The target was a transthyretin/hydroxyisourate hydrolase domain-containing protein.

Target sequence: MKLVVSVMDGTNGQPADGLSVRLEQFGLDGWRRIWKGITGEDGRSGCAVSPGEIDGFSRLTLETDRYFATLGLRPFYSHITVELSGGEPHDRQELSVVLTPHGYVVCGAG

Starting minibinder sequence: NDDEILPTRITARPPARNFLLQIGVPMKRSELPGIYDFVREQLKQQYIAKGGEEEKFEEFEEMLKKDGMEITIEAEPN

All structures and effects on binding described here were predicted by computation rather than measured.

Pro7Met/Asn18His/Gln22Met rendered the binder neither more nor less potent in the prediction, so the starting design remained the reference. Binder Met7 added packing on target Tyr77, while binder His18 left target Gly110 for His90. Met22 kept its backbone hydrogen bond to target Val106 but traded the glutamine's bonds to target Thr81 and Tyr104 for wider nonpolar contact. Binder Thr8 and Val25 lost their hydrogen bonds to target Tyr77, so gains and losses may have cancelled.

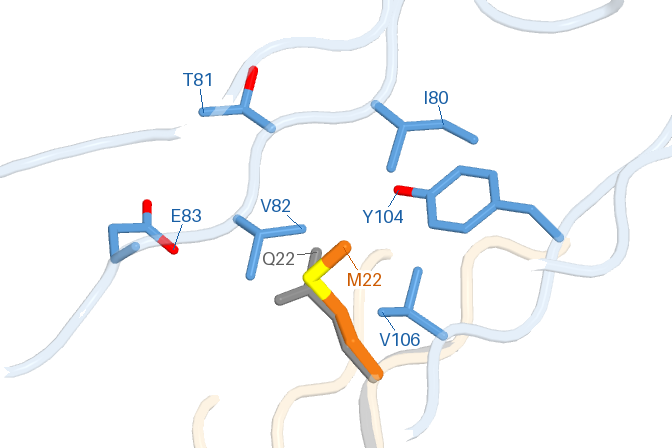
Gln22Met near target Thr81, Val82, Tyr104 and Val106, with the old side chain gray, the new one orange and target residues blue. In every panel, a dashed line is a polar contact in that particular model; the text goes by what most predictions agree on, which may be fewer bonds.

Applied to this binder, Ile23Ala was predicted to be detrimental to binding. Ile23, in the binder's second strand, had rested against target Val105, and the mutant could not be placed reliably. Alanine was probably too short to cover that hydrophobic neighbor.

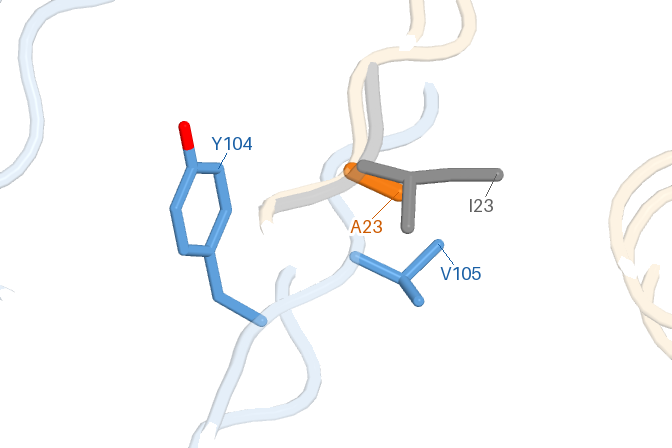
Ile23Ala beside target Tyr104 and Val105.

Pro7Ile/Gln22Trp/Pro26Ser was evaluated and predicted to bind far more weakly than the reference, with no dependable binding mode. Binder Pro7 had touched target Phe76, and Pro26 had lain against target Phe76, Tyr77 and His102. A small polar serine may have covered those rings poorly, or tryptophan may have crowded the space where binder Gln22 had formed hydrogen bonds.

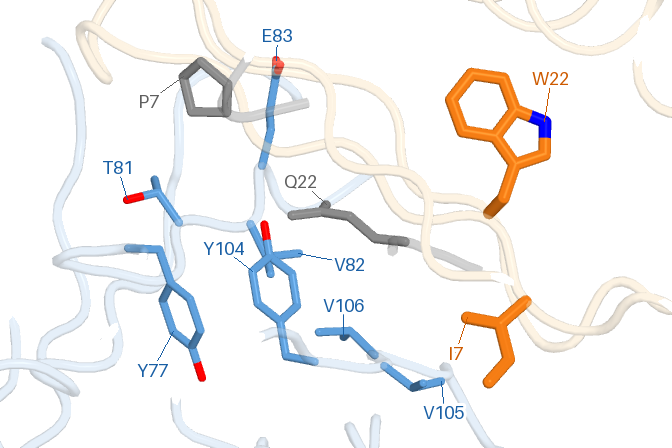
Gln22Trp and Pro7Ile with target Tyr77, Thr81, Tyr104 and Val106.

Binding was evaluated for Pro7Ile alone, which helped in the prediction, and this mutant became the reference. In the binder's first strand, Ile7 kept the contact with target Phe76 and also reached Tyr77, although binder Pro26 lost that tyrosine. A branched hydrophobic side chain plausibly suited both the strand and the aromatic patch. The preceding loss therefore pointed to Gln22Trp, Pro26Ser or both.

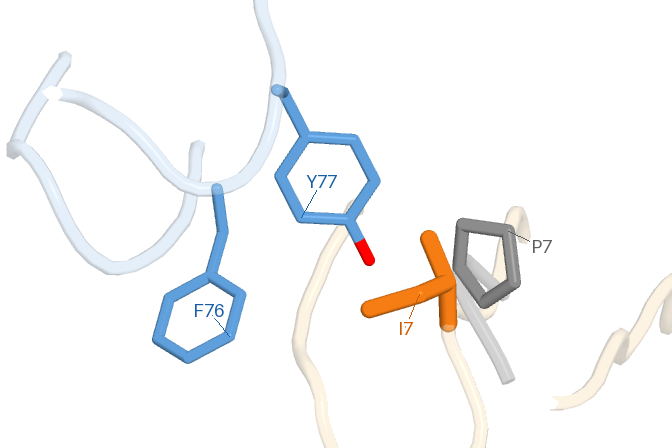
Pro7Ile beside target Phe76 and Tyr77.

Thr8Tyr/Arg13Lys/Val25Ser rendered the binder much less potent in the model. The backbones of binder residues 8 and 25 no longer hydrogen-bonded to target Tyr77, and binder Ile7 slipped off that ring. Lys13 only grazed target Glu83 and Ser85, where arginine had bonded to the Glu83 backbone, and binder Arg9 lost its salt bridge to Glu83. This mutant alone could not show which replacement mattered most.

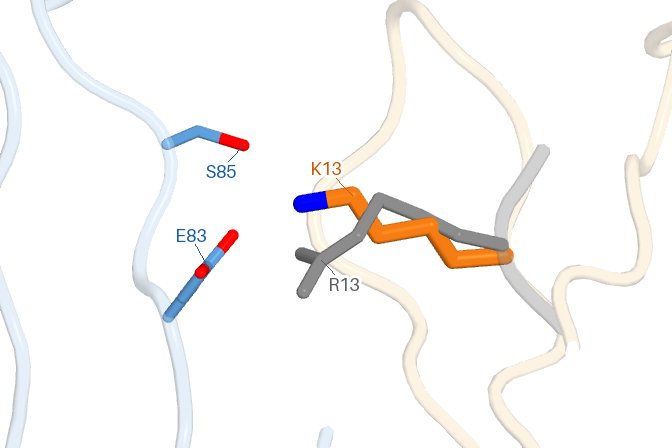
Arg13Lys near target Glu83 and Ser85.

Applied to the reference, Ile10Val/Thr11Val/Pro15Arg was predicted to be beneficial, and all three replacements were carried forward. None of these binder positions touched the target consistently before or after, so the contacts did not explain the gain. The salt bridge from binder Arg9 to target Glu83 disappeared, suggesting that it was dispensable.

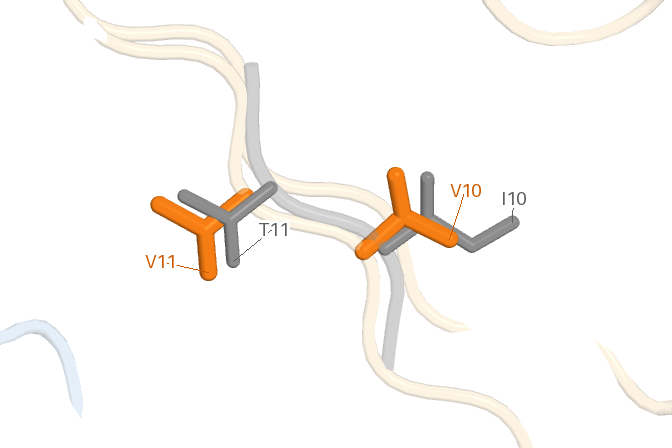
Ile10Val and Thr11Val, with no target residue close enough to be drawn.

Val25Pro was evaluated next, and its predicted binding was far weaker than that of the reference. The backbone of binder Val25 had hydrogen-bonded to target Tyr77, whereas the mutant's placement was uncertain. Proline lacks an amide hydrogen and fits poorly within a strand, so it probably distorted the segment that paired with the target.

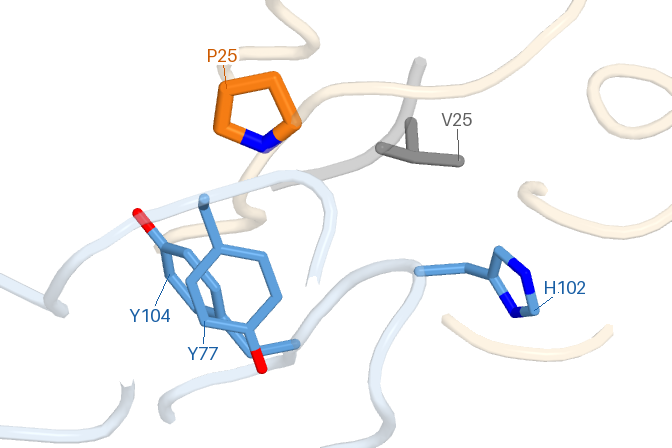
Val25Pro near target Tyr77, His102 and Tyr104.

Binding was evaluated for Val25Ser, which hurt it severely in the prediction and left no reliable complex. Serine could in principle have kept the backbone bond to target Tyr77. The losses with both serine and proline suggested that valine's branched, hydrophobic side chain held the binder strand in shape. This replacement could also have accounted for the earlier drop with Thr8Tyr/Arg13Lys/Val25Ser.

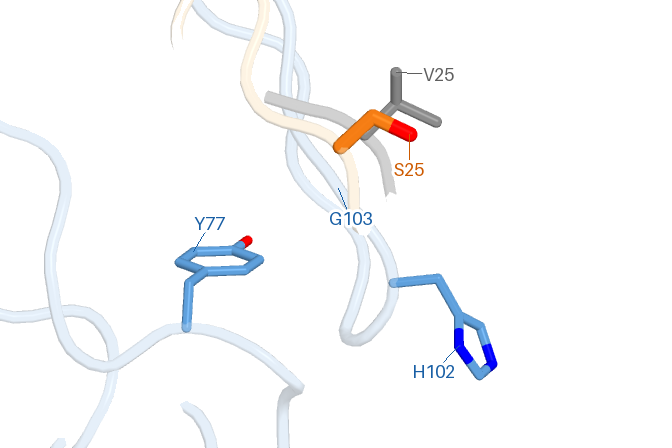
Val25Ser near target Tyr77, His102 and Gly103.

Phe19Tyr/Leu21Ala/Gln22Leu rendered the binder far less potent by prediction, with no settled position on the target. Binder Phe19 had only brushed target Cys107 and Gly108, and Leu21 had brushed target Val105 and Val106. Shortening Leu21 may have weakened the binder's own packing. Leu22 could not reproduce the glutamine's side-chain hydrogen bonds, but neither could the methionine tolerated earlier, so that was an incomplete explanation.

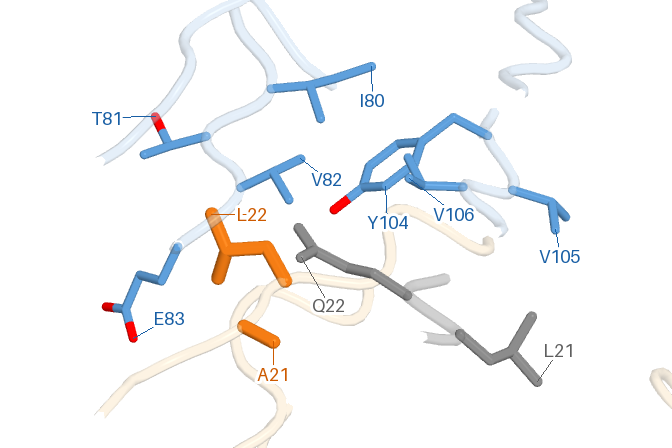
Gln22Leu and Leu21Ala, laid onto the earlier design's pose, near target Thr81, Tyr104, Val105 and Val106.

Applied to the reference, Arg9Leu/Asn18Asp/Gln22Pro was predicted to be highly detrimental, and no convincing complex emerged. Binder Arg9 and Gln22 had both hydrogen-bonded to the backbone of target Thr81, which neither new side chain could do. Proline probably also disturbed the pairing with target Val106. Binder Asp18 introduced a negative charge where asparagine had met target Gly110.

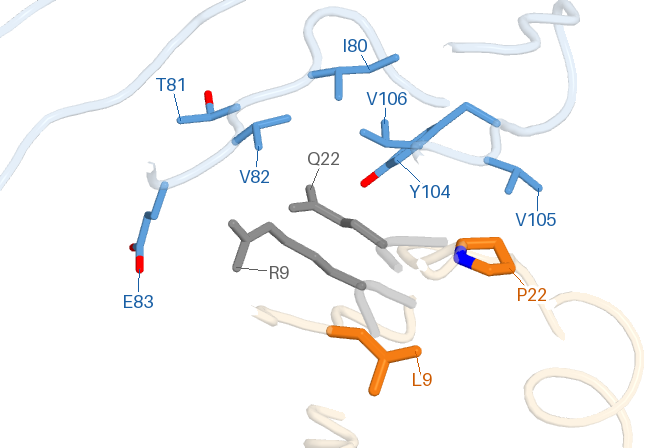
Gln22Pro and Arg9Leu, laid onto the earlier design's pose, near target Thr81, Glu83, Tyr104 and Val106.

Leu20Glu was evaluated and predicted to bind far more weakly than the reference, without a trustworthy placement. Binder Leu20 had paired backbone to backbone with target Gly108. A carboxylate there was probably ill suited to the nearby hydrophobic Val82, Leu95 and Val106 of the target, and to its acidic Glu83.

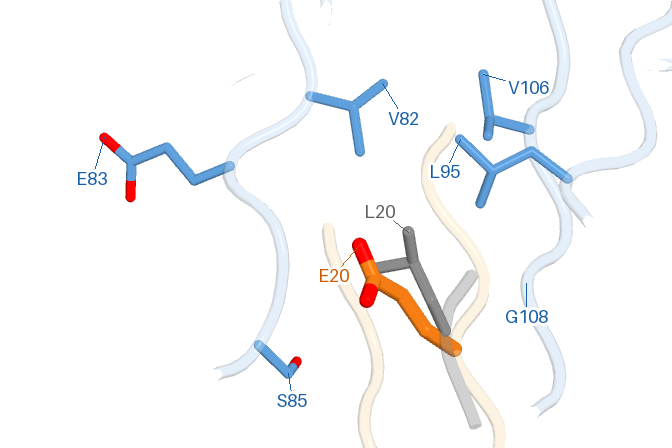
Leu20Glu near target Val82, Glu83, Leu95, Val106 and Gly108.

Binding was evaluated for Asn18Arg/Phe19Gln/Leu20Met, which hurt it in the model. Binder Arg18 gained a salt bridge to target Asp91 but lost the backbone bond to Gly110. Binder Gln19 only skimmed target Gly108, while Met20 kept its backbone bond to that glycine and packed against it. The new charge pair may not have compensated for reduced strand pairing or the missing phenyl ring.

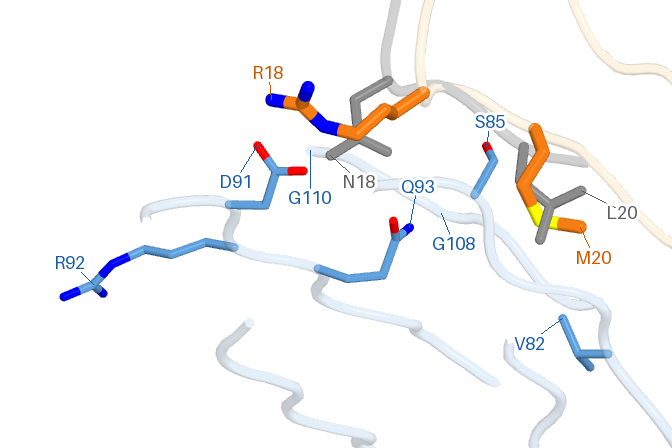
Asn18Arg and Leu20Met near target Val82, Asp91, Gly108 and Gly110.

Arg13Lys rendered the binder neither more nor less potent in the prediction and was not kept at this stage. Binder Lys13 hydrogen-bonded to target Ser85 instead of the Glu83 backbone. Binder Gln22, Gln46 and Lys50 picked up contacts with target Val82, Val105 and Cys107, respectively, without net benefit. Either long, basic side chain seemed acceptable here.

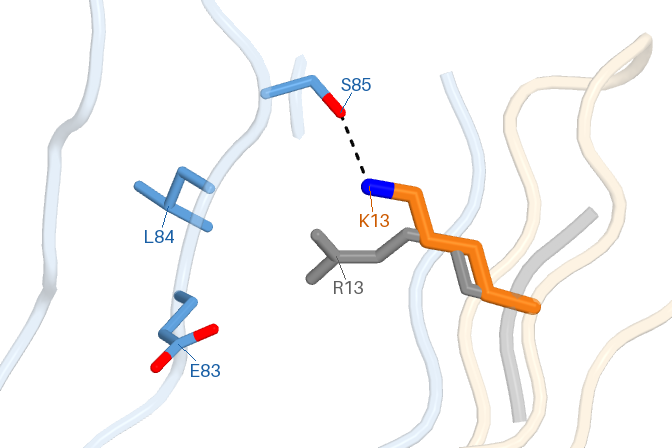
Arg13Lys beside target Glu83, Leu84 and Ser85.

Applied to the reference, Arg13Lys/Gly24Leu/Glu41Gln was predicted to be beneficial, and this mutant became the new reference. Binder Leu24 kept the glycine's backbone bond to target Tyr104 and added packing against Tyr77, Gly103 and Tyr104. Binder Pro26 gained contact with target His102, and Lys50 with Cys107, while binder Ile7 and Thr8 let go of target Tyr77 and Gln22 stopped packing on Tyr104. Lys13 made little contact and Gln41 nothing consistent. Leucine filling the space by the tyrosines was thus the likeliest cause, although it was not tested alone.

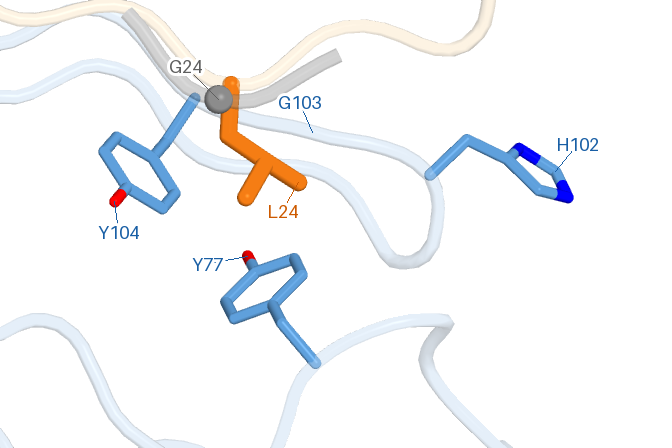
Gly24Leu among target Tyr77, His102, Gly103 and Tyr104.

Leu24Gly/Val25Ser/Gln45Lys was evaluated, and its predicted binding fell far below that of the reference, with no reliable arrangement on the target. It removed the binder leucine that lay against target Tyr77 and Tyr104 and repeated a serine replacement that had been damaging alone. Binder Gln45 had made no lasting target contact, so the strand replacements were the more probable causes.

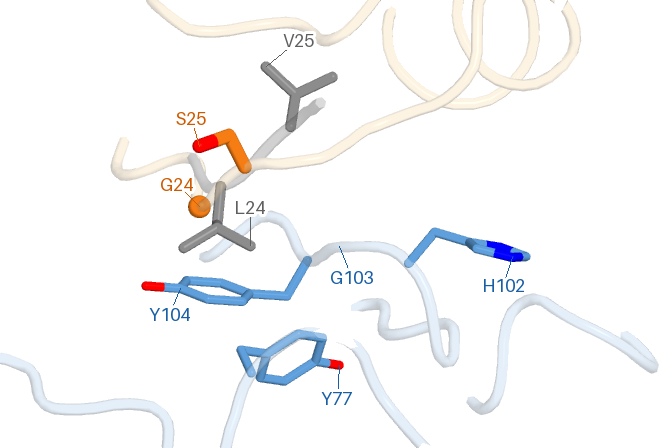
Leu24Gly and Val25Ser near target Tyr77, His102, Gly103 and Tyr104.

Binding was evaluated for Arg17Gln, which hurt it greatly in the prediction and left the binding mode uncertain. Arg17, in a binder loop, had lain across target Gly86 and Gly87. The shorter, neutral glutamine may have covered this loop less well and lost a general attraction to target Glu88, although no salt bridge had been seen there.

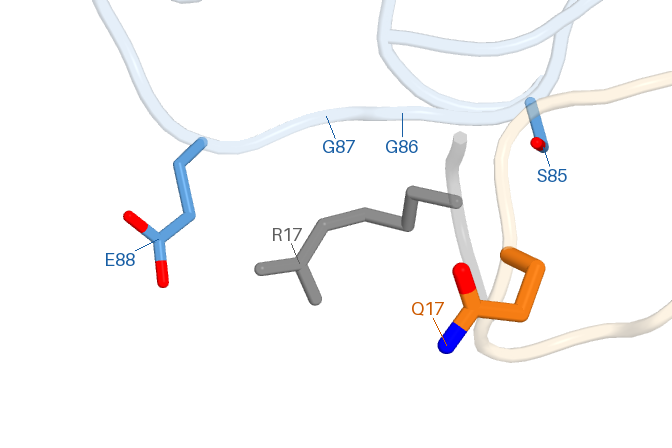
Arg17Gln, laid onto the earlier design's pose, near target Ser85, Gly86, Gly87 and Glu88.

Thr8Tyr/Leu24Gly/Gln46Ala rendered the binder much less potent in the model. Binder Gly24 retained the backbone bond to target Tyr104 but lost the leucine's packing, and Ala46, in the binder's first helix, no longer reached target Cys107. Binder residue 8 had no stable contact as either threonine or tyrosine. The result was consistent with a useful role for Leu24 but did not isolate it.

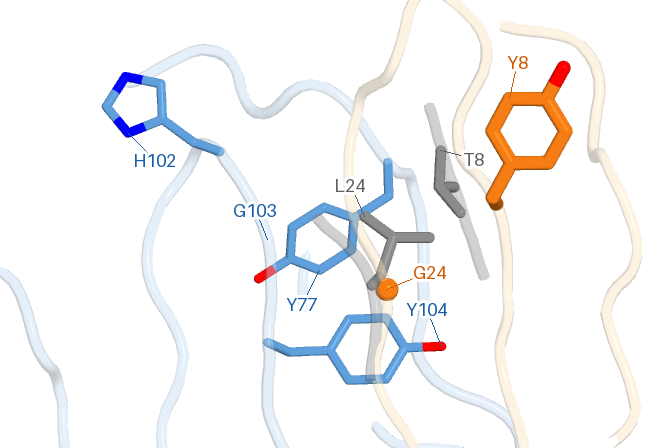
Leu24Gly and Thr8Tyr with target Tyr77, His102, Gly103 and Tyr104.

Applied to the reference, Asp2Ser/Val25Ser/Gln46Ala was predicted to be strongly detrimental. Binder residue 2 stayed clear of the target, and Ser25, like the valine, only grazed target His102. Binder Ala46 still touched target Cys107, which binder Phe19 now met and Lys50 left. These modest shifts did little to explain the drop, but Val25Ser was again the main suspect.

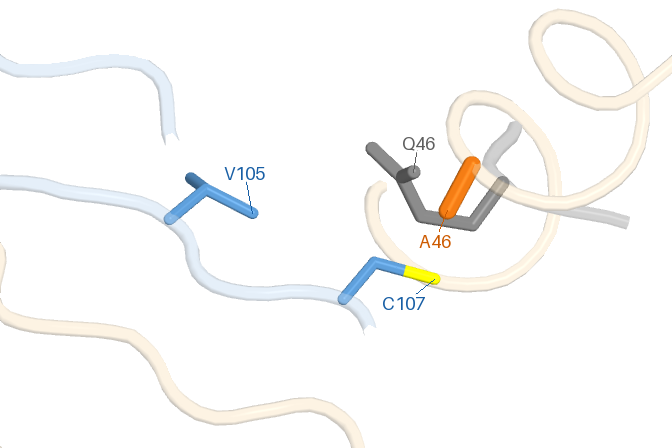
Gln46Ala near target Val105 and Cys107.

The best design overall carried Pro7Ile/Ile10Val/Thr11Val/Arg13Lys/Pro15Arg/Gly24Leu/Glu41Gln. It was predicted to bind far better than the starting design, with a confidently modelled interface.

Final sequence: NDDEILITRVVAKPRARNFLLQILVPMKRSELPGIYDFVRQQLKQQYIAKGGEEEKFEEFEEMLKKDGMEITIEAEPN

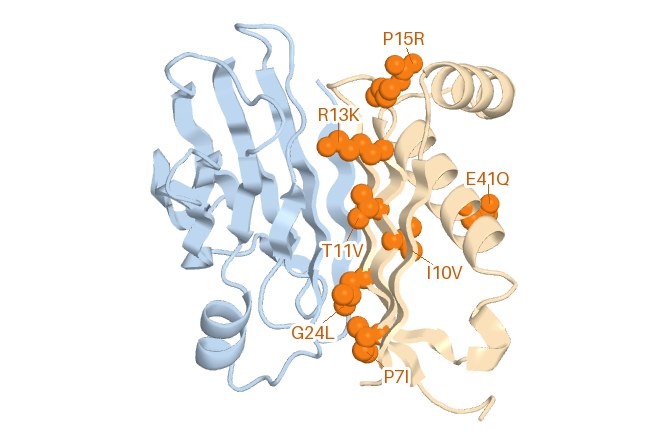
The whole final complex, with the target pale blue, the binder pale orange and side chains that differ from the start as orange spheres.

The predictions favored a binder that paired its second strand with the target, through backbone bonds from binder residues 18, 20, 22 and 24 to target Gly110, Gly108, Val106 and Tyr104. They favored hydrophobic side chains along this strand: Leu20, Ile23 against target Val105, and Val25, which mattered despite little direct contact. Binder Ile7, Pro26 and probably Leu24 suited the aromatic patch of target Phe76, Tyr77, His102 and Tyr104. Binder Arg17 was preferred to glutamine over target Gly86 and Gly87. The best design also kept binder Arg9 and Gln22 hydrogen-bonded to target Thr81, and the long side chains of binder Gln46 and Lys50 against target Cys107, though none of these was tested singly.

The predictions argued against proline or serine at binder position 25, an acid at 20 and a shortened side chain at 23. Tryptophan, leucine or proline at 22, serine at 26 and a return to glycine at 24 were also suspect, but were tried only in combinations. Overall, modelled binding appeared to depend more on an intact strand and nonpolar packing than on salt bridges.